An aspartate at the end of a helix, directly after an arginine, gives this site its most distinctive feature: a negative charge in a neighbourhood rich in positive ones. It belongs to the ribonuclease P protein component of a betaproteobacterium, a small basic protein that helps an RNA enzyme mature transfer RNA. The binder is a nanobody, a single antibody domain that makes most of its contacts through three loops, CDR1, CDR2 and CDR3. Every structure and every outcome described here was computed, not measured, so whether any of these designs really binds is unknown.

Target sequence: MPKSHRLRKANEFSSVIQFKCSASSEFLQIFAKPNNLAHSRLGLIVASKIEQLAAKRNRVKRLLRELFREQQRDLAGLDMVVRLRRPVIRDDSSRMIDEARALMLQLQRCCG
Starting nanobody sequence: EVQLVESGGGQVETGGSLRLSCQASGSLSSLYNMAWFRQRPGKEREFVATIAIRTGFATYGSSVKGRFTISRDNAKSTVYLQMNSLKPEDTAVYYCYAGREDSESWGQGTQVTVSS

Predicted starting complex, target first:
């Protein structure tokens, strides 16, 4: 995923979170905000207090980045912040990804 | 490569309307989105609107939201910008943009002039 498609700065994350467009699932909360760019960008919040093992945090980040790359054809002009709410236990990765896909599409309604 | 051809520019009075078109041709597989940018006299190129090709989801720059509408006709590989309630500050060269995962393409631009 290109660096230009990532949120990096704390104020970018805060700006998206404070915009009143969000949705939640069992594993995830996703925030979205129009960004005045032709493309969408992704920020990830995978806190160690939620997922204590670094290898699992990195796996979650990789899976969400891969999904976001696929979703670029569906989304344009949004900054999105994805926050992990629970540990990914017993390889629930496919269910987490299904949740993320659904939430990203749902957020078009409040940001469009 | 993707080639982009804009049309529909012209001169119009304040409060009037214009519709811009951008036809894409060439290697259109993997196209993510199309967009409009504009460059006002003495200013940097600025974002106007973008549309996701697969879903038609669109977002707008704050100065045009509510007045401009971007739309698509995938069968014609064409994107439109409907511009209503035009103001003199909308005077600019409007550029079509097409985005792919690792590249972008730009049109040559079309002039829009809004007179008082």
């Amino acid at each position: 995923m290109p660096k230009s498609h990532r949120l990096r700065k704390a104020n970018e994350f805060s700006s998206v979170i404070q915009f009143k467009c969000s949705a939640s699932s069992e594993f995830l909360q996703i925030f979205a905000k129009p960004n005045n760019l032709a493309h969408s960008r992704l920020g990830l919040i995978v806190a160690s207090k939620i997922e204590q093992l670094a290898a699992k945090r990195n796996r979650v980040k990789r899976l969400l980045r891969e999904l976001f790359r696929e979703q670029q054809r569906d989304l344009a002009g949004l900054d999105m912040v994805v926050r992990l709410r629970r540990p990914v236990i017993r390889d629930d990765s496919s269910r987490m990804i299904d949740e993320a896909r659904a939430l990203m599409l749902q957020l078009q309604r409040c940001c469009g | 490569e993707v080639q982009l051809v804009e049309s529909g520019g012209g001169q119009v009075e304040t409060g009037g309307s214009l519709r811009l078109s951008c036809q894409a041709s060439g290697s259109l597989s993997s196209l993510y989105n199309m967009a409009w940018f504009r460059q006002r006299p003495g200013k940097e190129r600025e974002f106007v609107a973008t549309i996701a090709i697969r879903t038609g989801f669109a977002t707008y720059g704050s100065s045009v939201k509510g007045r401009f509408t971007i739309s698509r006709d995938n069968a014609k590989s064409t994107v439109y910008l409907q511009m209503n309630s035009l103001k003199p500050e909308d005077t600019a060269v409007y550029y079509c943009y097409a985005g792919r995962e690792d590249s972008e393409s730009w049109g040559q631009g079309t002039q829009v002039t809004v007179s008082s």

Residues are numbered sequentially along each chain as shown, not by an antibody numbering scheme. The aspartate is the target's D74, and its neighbour is the target's R73. In the starting model, the binder's R54, in CDR2, formed a salt bridge with D74 and a backbone-to-backbone hydrogen bond with R73, while the side chain of the binder's T55 hydrogen-bonded to the backbone of D74. Next to them, the binder's A52 lay against D74 and L75. On another part of the surface, the side chains of the binder's N33 and T50 both hydrogen-bonded to the backbone of the target's A38. At the edge, the binder's E101, in CDR3, formed a salt bridge with the target's R69.

The first candidate carried Y97->R, in CDR3. Y97 had rested its aromatic ring against the target's A38. The change is computed to be favorable, and this candidate became the parent sequence. R97 still lay against A38, so the contacts alone do not explain the gain; arginine's long, charged side chain may simply suit this partly open spot better than a tyrosine ring.

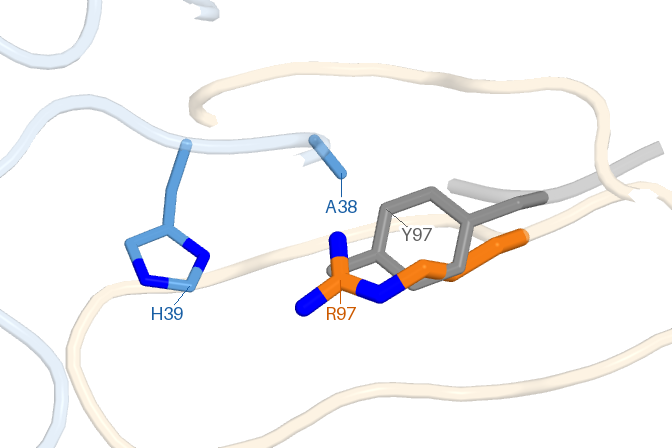
Y97->R on the binder, with the old side chain in gray, the new one in orange, and the target's A38 and H39 in blue. Only one of the repeated predictions is pictured each time, with dashes for its possible hydrogen bonds; the text goes by what most predictions agree on, which may be fewer bonds.

The next candidate combined F57->W, in CDR2, with D102->L, in CDR3. F57 had packed against the target's L78, Q108 and G112, while D102 only grazed P2. Together the changes are predicted to diminish binding severely, and the parent sequence stayed as it was. The model no longer placed the binder reliably, so there are no new contacts to read. Tryptophan's larger ring system may not fit where phenylalanine did, but with two changes made at once the loss cannot be assigned to either.

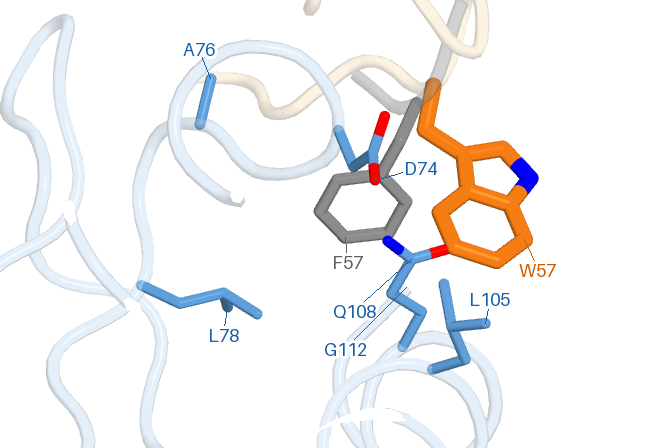
F57->W laid onto the earlier design's pose, with the target's D74, A76, L78, L105, Q108 and G112.

T55->D came next, in CDR2. The threonine had packed on the target's D74, and its side chain had hydrogen-bonded to that residue's backbone. The modelled interaction gets much weaker, and the parent sequence was kept. No trustworthy placement emerged for the variant. A likely reason is charge: the change sets a second negative group beside the target's own aspartate, where the two would repel.

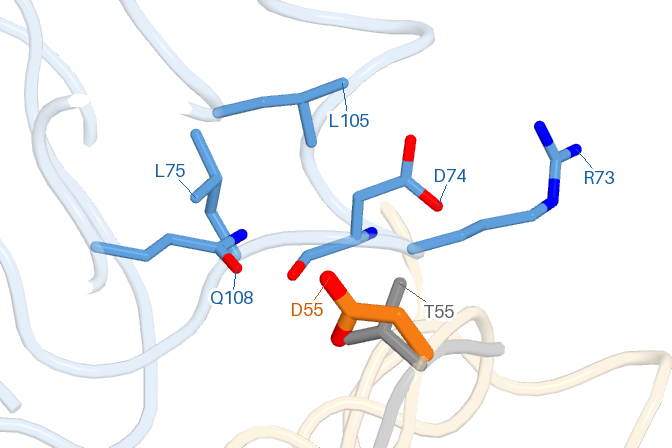
T55->D laid onto the earlier design's pose, with the target's R73, D74, L75, L105 and Q108.

Another candidate changed two CDR1 residues, L31->V and N33->V. L31 had made only marginal contact with the target's R73, whereas N33 had used its side chain to hydrogen-bond to the backbone of A38. The pair is computed to be strongly unfavorable, so the parent sequence did not change. The predicted complex lost its definition. Valine has no polar group with which to replace the asparagine's hydrogen bond, which may account for much of the loss, although the two changes were not tested apart.

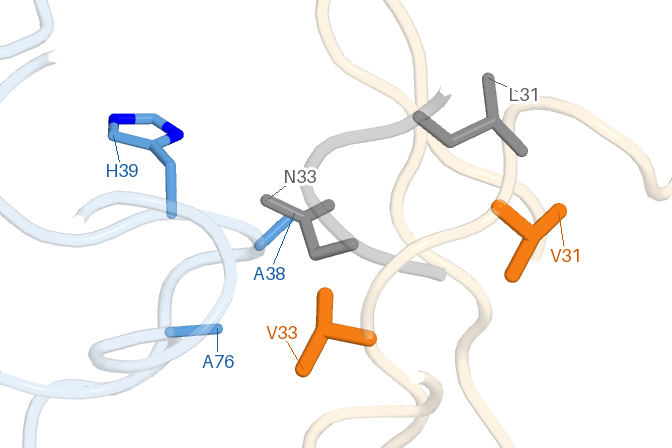
N33->V and L31->V in CDR1, with the target's A38, H39 and A76.

R54->Y altered the CDR2 arginine that faced the target's helix end. R54 had packed on R73, shared a backbone-to-backbone hydrogen bond with it, and formed the salt bridge with D74. Its replacement is predicted to diminish binding by a wide margin, and the parent sequence stood. The model gave no dependable position for Y54. Tyrosine carries no positive charge, so it cannot form a salt bridge with the target's aspartate, and that is the plainest explanation.

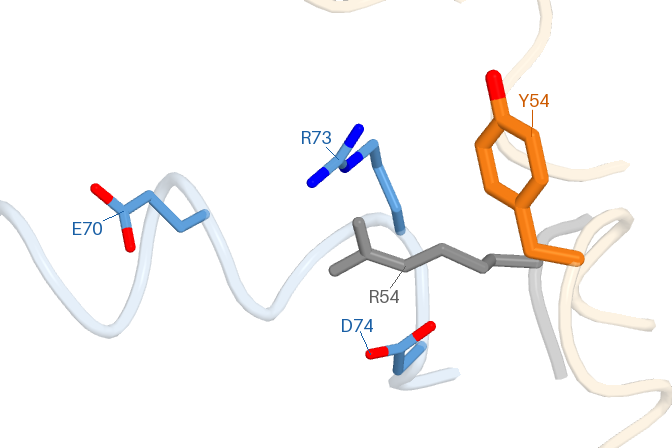
R54->Y on the binder, with the target's E70, R73 and D74.

R97->K then exchanged one positively charged residue for another in CDR3. R97 had been packing on the target's A38. The modelled interaction gets far weaker, and R97 remained in the parent sequence. Here too the binding arrangement could not be modelled with confidence. Since lysine keeps the charge, charge alone cannot be what makes arginine suitable; arginine's broader, flatter end group may matter, though the contacts do not prove it.

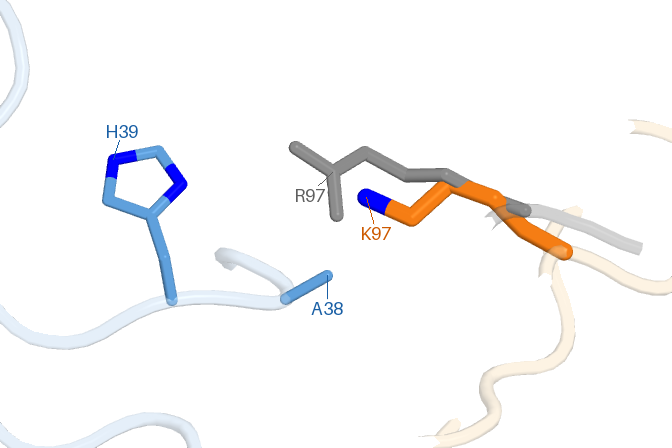
R97->K on the binder, with the target's A38 and H39.

T59->Q lengthened a polar side chain near the end of CDR2. T59 had packed only on the target's G77. This change is predicted to boost binding, and the candidate became the new parent sequence. Q59 reached both A76 and G77. Elsewhere, the binder's Y32 gained contact with the target's H5, the side chain of K65 hydrogen-bonded to the backbone of G112, and F57 moved off L78 and G112 and onto R109. The longer side chain probably helps by covering more of the target's surface, with the wider shift contributing to an unknown degree.

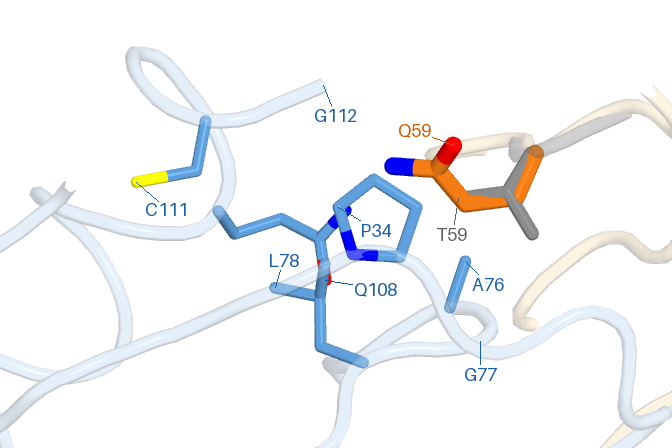
T59->Q on the binder, with the target's P34, A76, G77, L78, Q108, C111 and G112.

The following candidate paired S29->F, in CDR1, with E101->R, in CDR3. S29 had barely met the target's R73; E101 had packed on P2 and R69 and formed a salt bridge with R69. The combination is computed to be highly unfavorable, and the parent sequence was retained. The binder was modelled in a different pose, with R101 now against the target's R90 and D91 and paired in a salt bridge with D91, while F29 held no lasting contact. Reversing the charge at 101 would set arginine against arginine at R69, which may be why the original arrangement was abandoned, but the role of F29 was not separated out.

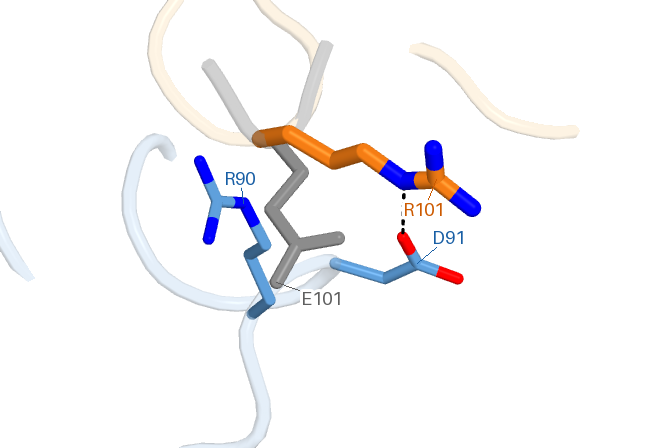
E101->R, with the old binder laid onto the new pose and the target's R90 and D91 shown.

R54->Y appeared again, this time in a parent sequence that carried Q59. As before, R54 packed on the target's R73, shared a backbone-to-backbone hydrogen bond with it and formed a salt bridge with D74, although its positive charge also sat close to that of R73. The modelled interaction gets weaker, less drastically than when this change was made in the earlier background, and the parent sequence was not replaced. This time Y54 was placed, and it still packed on R73, but the salt bridge and the backbone hydrogen bond were gone. Easing the crowding of like charges evidently did not make up for losing the partner of D74.

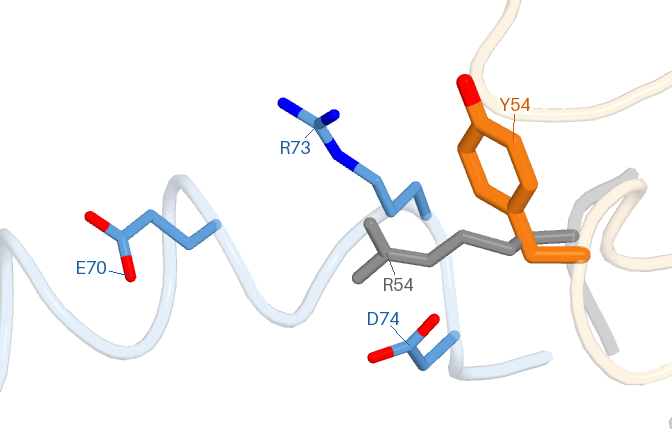
R54->Y in the parent carrying Q59, with the target's E70, R73 and D74.

A double change followed: Y32->W in CDR1 and R97->Y in CDR3, the second restoring the starting residue. Y32 had packed on the target's H5, Q72 and R73, and R97 on A38. The pair is predicted to diminish binding, and neither change was carried forward. W32 gave up H5 and took on R69 while keeping Q72 and R73; Y97 still lay on A38, and the side chain of Q59 gained a hydrogen bond to the backbone of C111. Undoing the arginine at 97 could be enough to explain the loss, so W32 cannot be judged from this candidate.

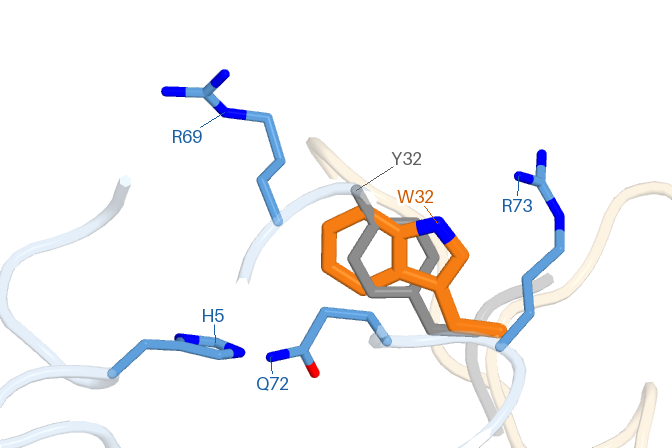
Y32->W on the binder, with the target's H5, R69, Q72 and R73.

A52->V was combined with Q59->T, both in CDR2, the latter again a return to the starting residue. A52 had packed on the target's D74 and L75, and Q59 on A76 and G77. The result is computed to be very unfavorable, and the parent sequence held. The model could not settle on a clear complex. Valine's extra bulk may be too much for a tight contact, but the candidate does not separate that effect from the loss of glutamine.

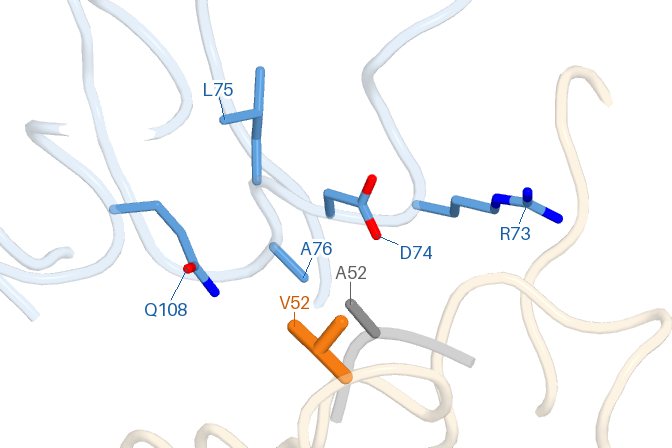
A52->V on the binder, with the target's R73, D74, L75, A76 and Q108.

A52->S tested the same position alone, with a side chain only slightly larger than alanine's but polar. A52 was still packing on D74 and L75. The change is predicted to diminish binding greatly, and alanine stayed in the parent sequence. Again the pose was too uncertain to interpret. Serine's hydroxyl group may be poorly accommodated where alanine offers only a small nonpolar surface, though no contact confirms this.

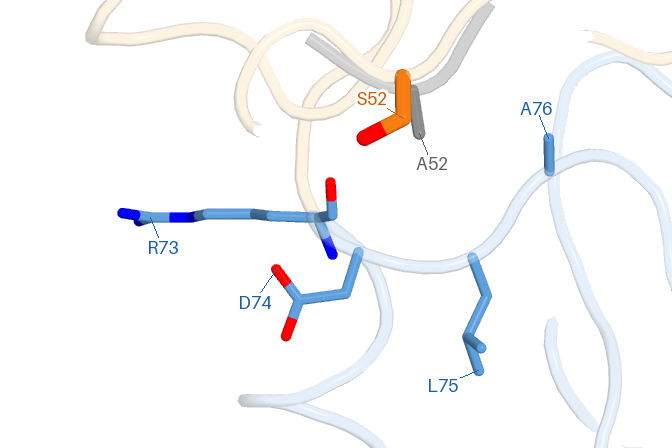
A52->S laid onto the earlier design's pose, with the target's R73, D74, L75 and A76.

The next candidate made two small trims in CDR2, I53->V and A58->G. I53 had merely brushed the target's R73, and A58 had been just as marginal against A76. Together they are computed to be favorable, and this candidate became the parent sequence. V53 now packed on R73 and shared a backbone-to-backbone hydrogen bond with it, while G58 stayed at the margin, near A76 and Q108. In the framework, F47 took over packing on A38 as A35 let it go. The smaller side chains may let this stretch of the loop sit closer to the target, but the credit belongs to the pair.

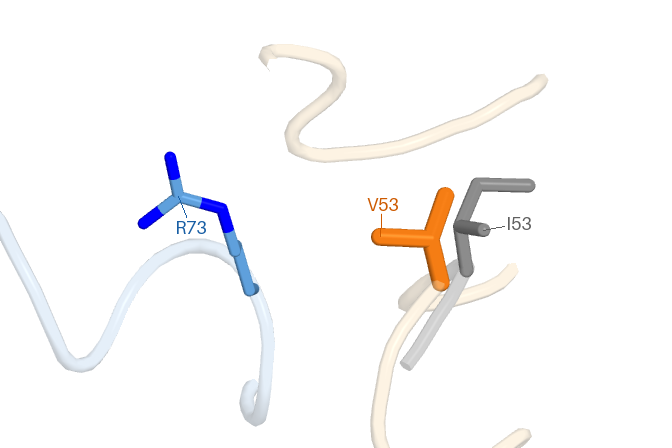
I53->V on the binder, with the target's R73.

L31->W placed a large aromatic residue in CDR1, where L31 had scarcely met the target's R73. The modelled interaction gets weaker, and the parent sequence was unchanged. W31 came no closer to R73 than leucine had, and V53 lost its packing there. The bulky ring may have disturbed its neighbours without earning a contact of its own.

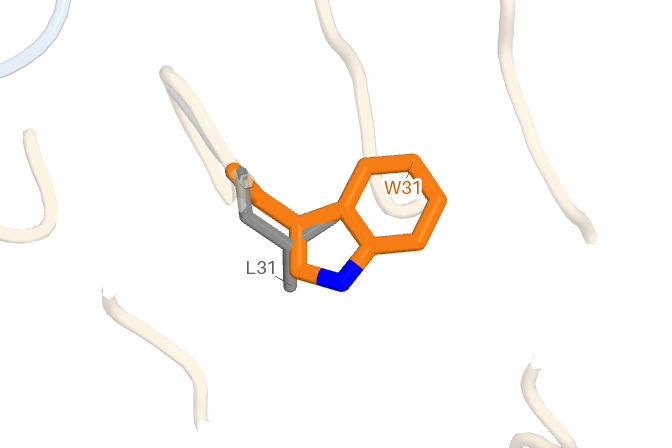
L31->W on the binder, where no target residue lies close enough to be drawn.

S29->Q, also in CDR1, lengthened a residue that had only skimmed the target's R73. Predicted binding was essentially unchanged, and the parent sequence remained in place. Q29 touched R73 as lightly as serine had, which fits a position that contributes little.

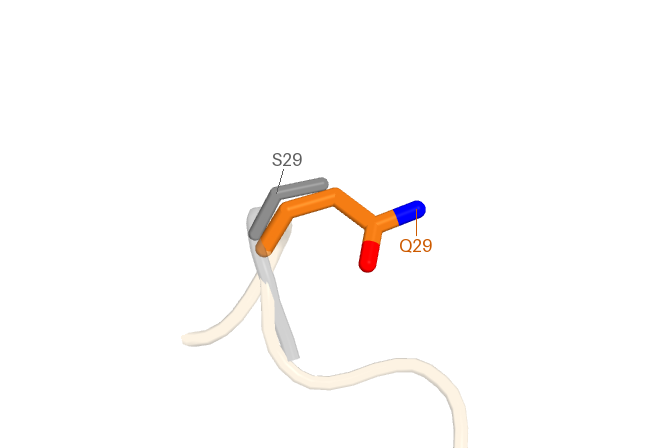
S29->Q on the binder, where no target residue lies close enough to be drawn.

D102->K reversed a charge in CDR3, where D102 had just reached the target's P2. This change is computed to be neither favorable nor unfavorable to any clear extent, and it was not adopted. K102 kept no lasting contact with the target. With so little touching the target before or after, even a reversed charge had little to act on.

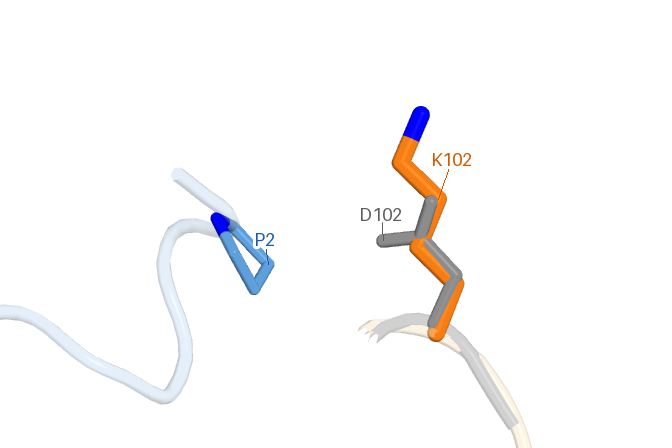
D102->K on the binder, with the target's P2.

A52->I returned to the alanine packed on the target's D74 and L75, now with a much bulkier nonpolar side chain. It is predicted to diminish binding severely, and the parent sequence kept its alanine. No reliable pose was found. Isoleucine is nonpolar like alanine, so size is the likelier obstacle here.

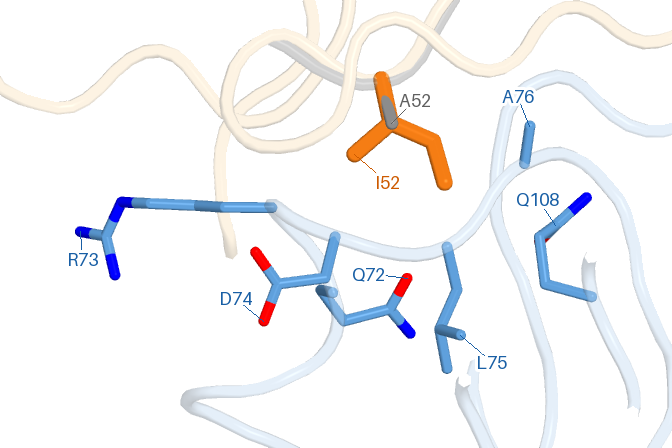
A52->I laid onto the earlier design's pose, with the target's Q72, R73, D74, L75, A76 and Q108.

The overall best is therefore the candidate that brought in V53 and G58 on top of R97 and Q59. Its modelled interaction is far stronger than that of the starting nanobody, and its interface is predicted with confidence.

Final nanobody sequence: EVQLVESGGGQVETGGSLRLSCQASGSLSSLYNMAWFRQRPGKEREFVATIAVRTGFGQYGSSVKGRFTISRDNAKSTVYLQMNSLKPEDTAVYYCRAGREDSESWGQGTQVTVSS

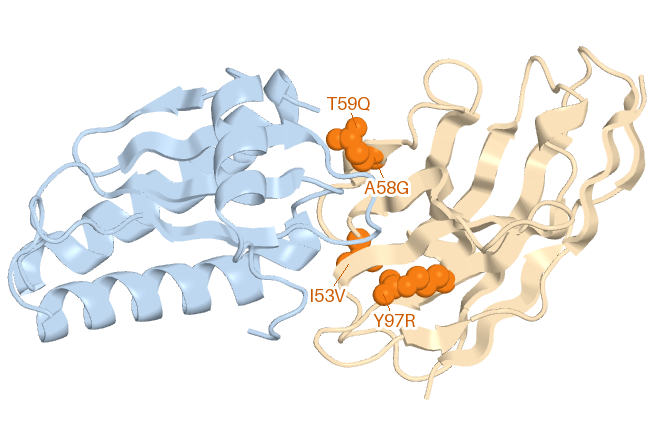
The whole final complex, with the target in pale blue, the binder in pale orange, and the side chains that differ from the start as orange spheres.

What the predictions favor for this target is a CDR2 that fits closely around D74. Position 54 needs a positive charge to pair with that aspartate; tyrosine was weaker in both backgrounds. Position 55 favors a small, neutral residue able to hydrogen-bond, and aspartate should be avoided. Position 52 favors alanine: serine and isoleucine each failed alone, and valine failed alongside another change. Position 59 favors glutamine, long and polar, over threonine. Valine at 53 and glycine at 58 helped as a pair, so their separate worth is open.

Around A38, the predictions favor arginine at 97, not lysine, and probably the hydrogen-bonding asparagine at 33, which was replaced only in company. An acidic residue at 101 suits the target's R69, and arginine there is best avoided, with the same reservation. Phenylalanine at 57 and tyrosine at 32 are sensible to keep, although their tryptophan replacements were never tested alone. Positions 29 and 102 tolerated glutamine and lysine respectively, with little effect, and appear to matter less. Position 31 also lies at the margin, but tryptophan there was unfavorable, so a weak contact is not an invitation to add bulk.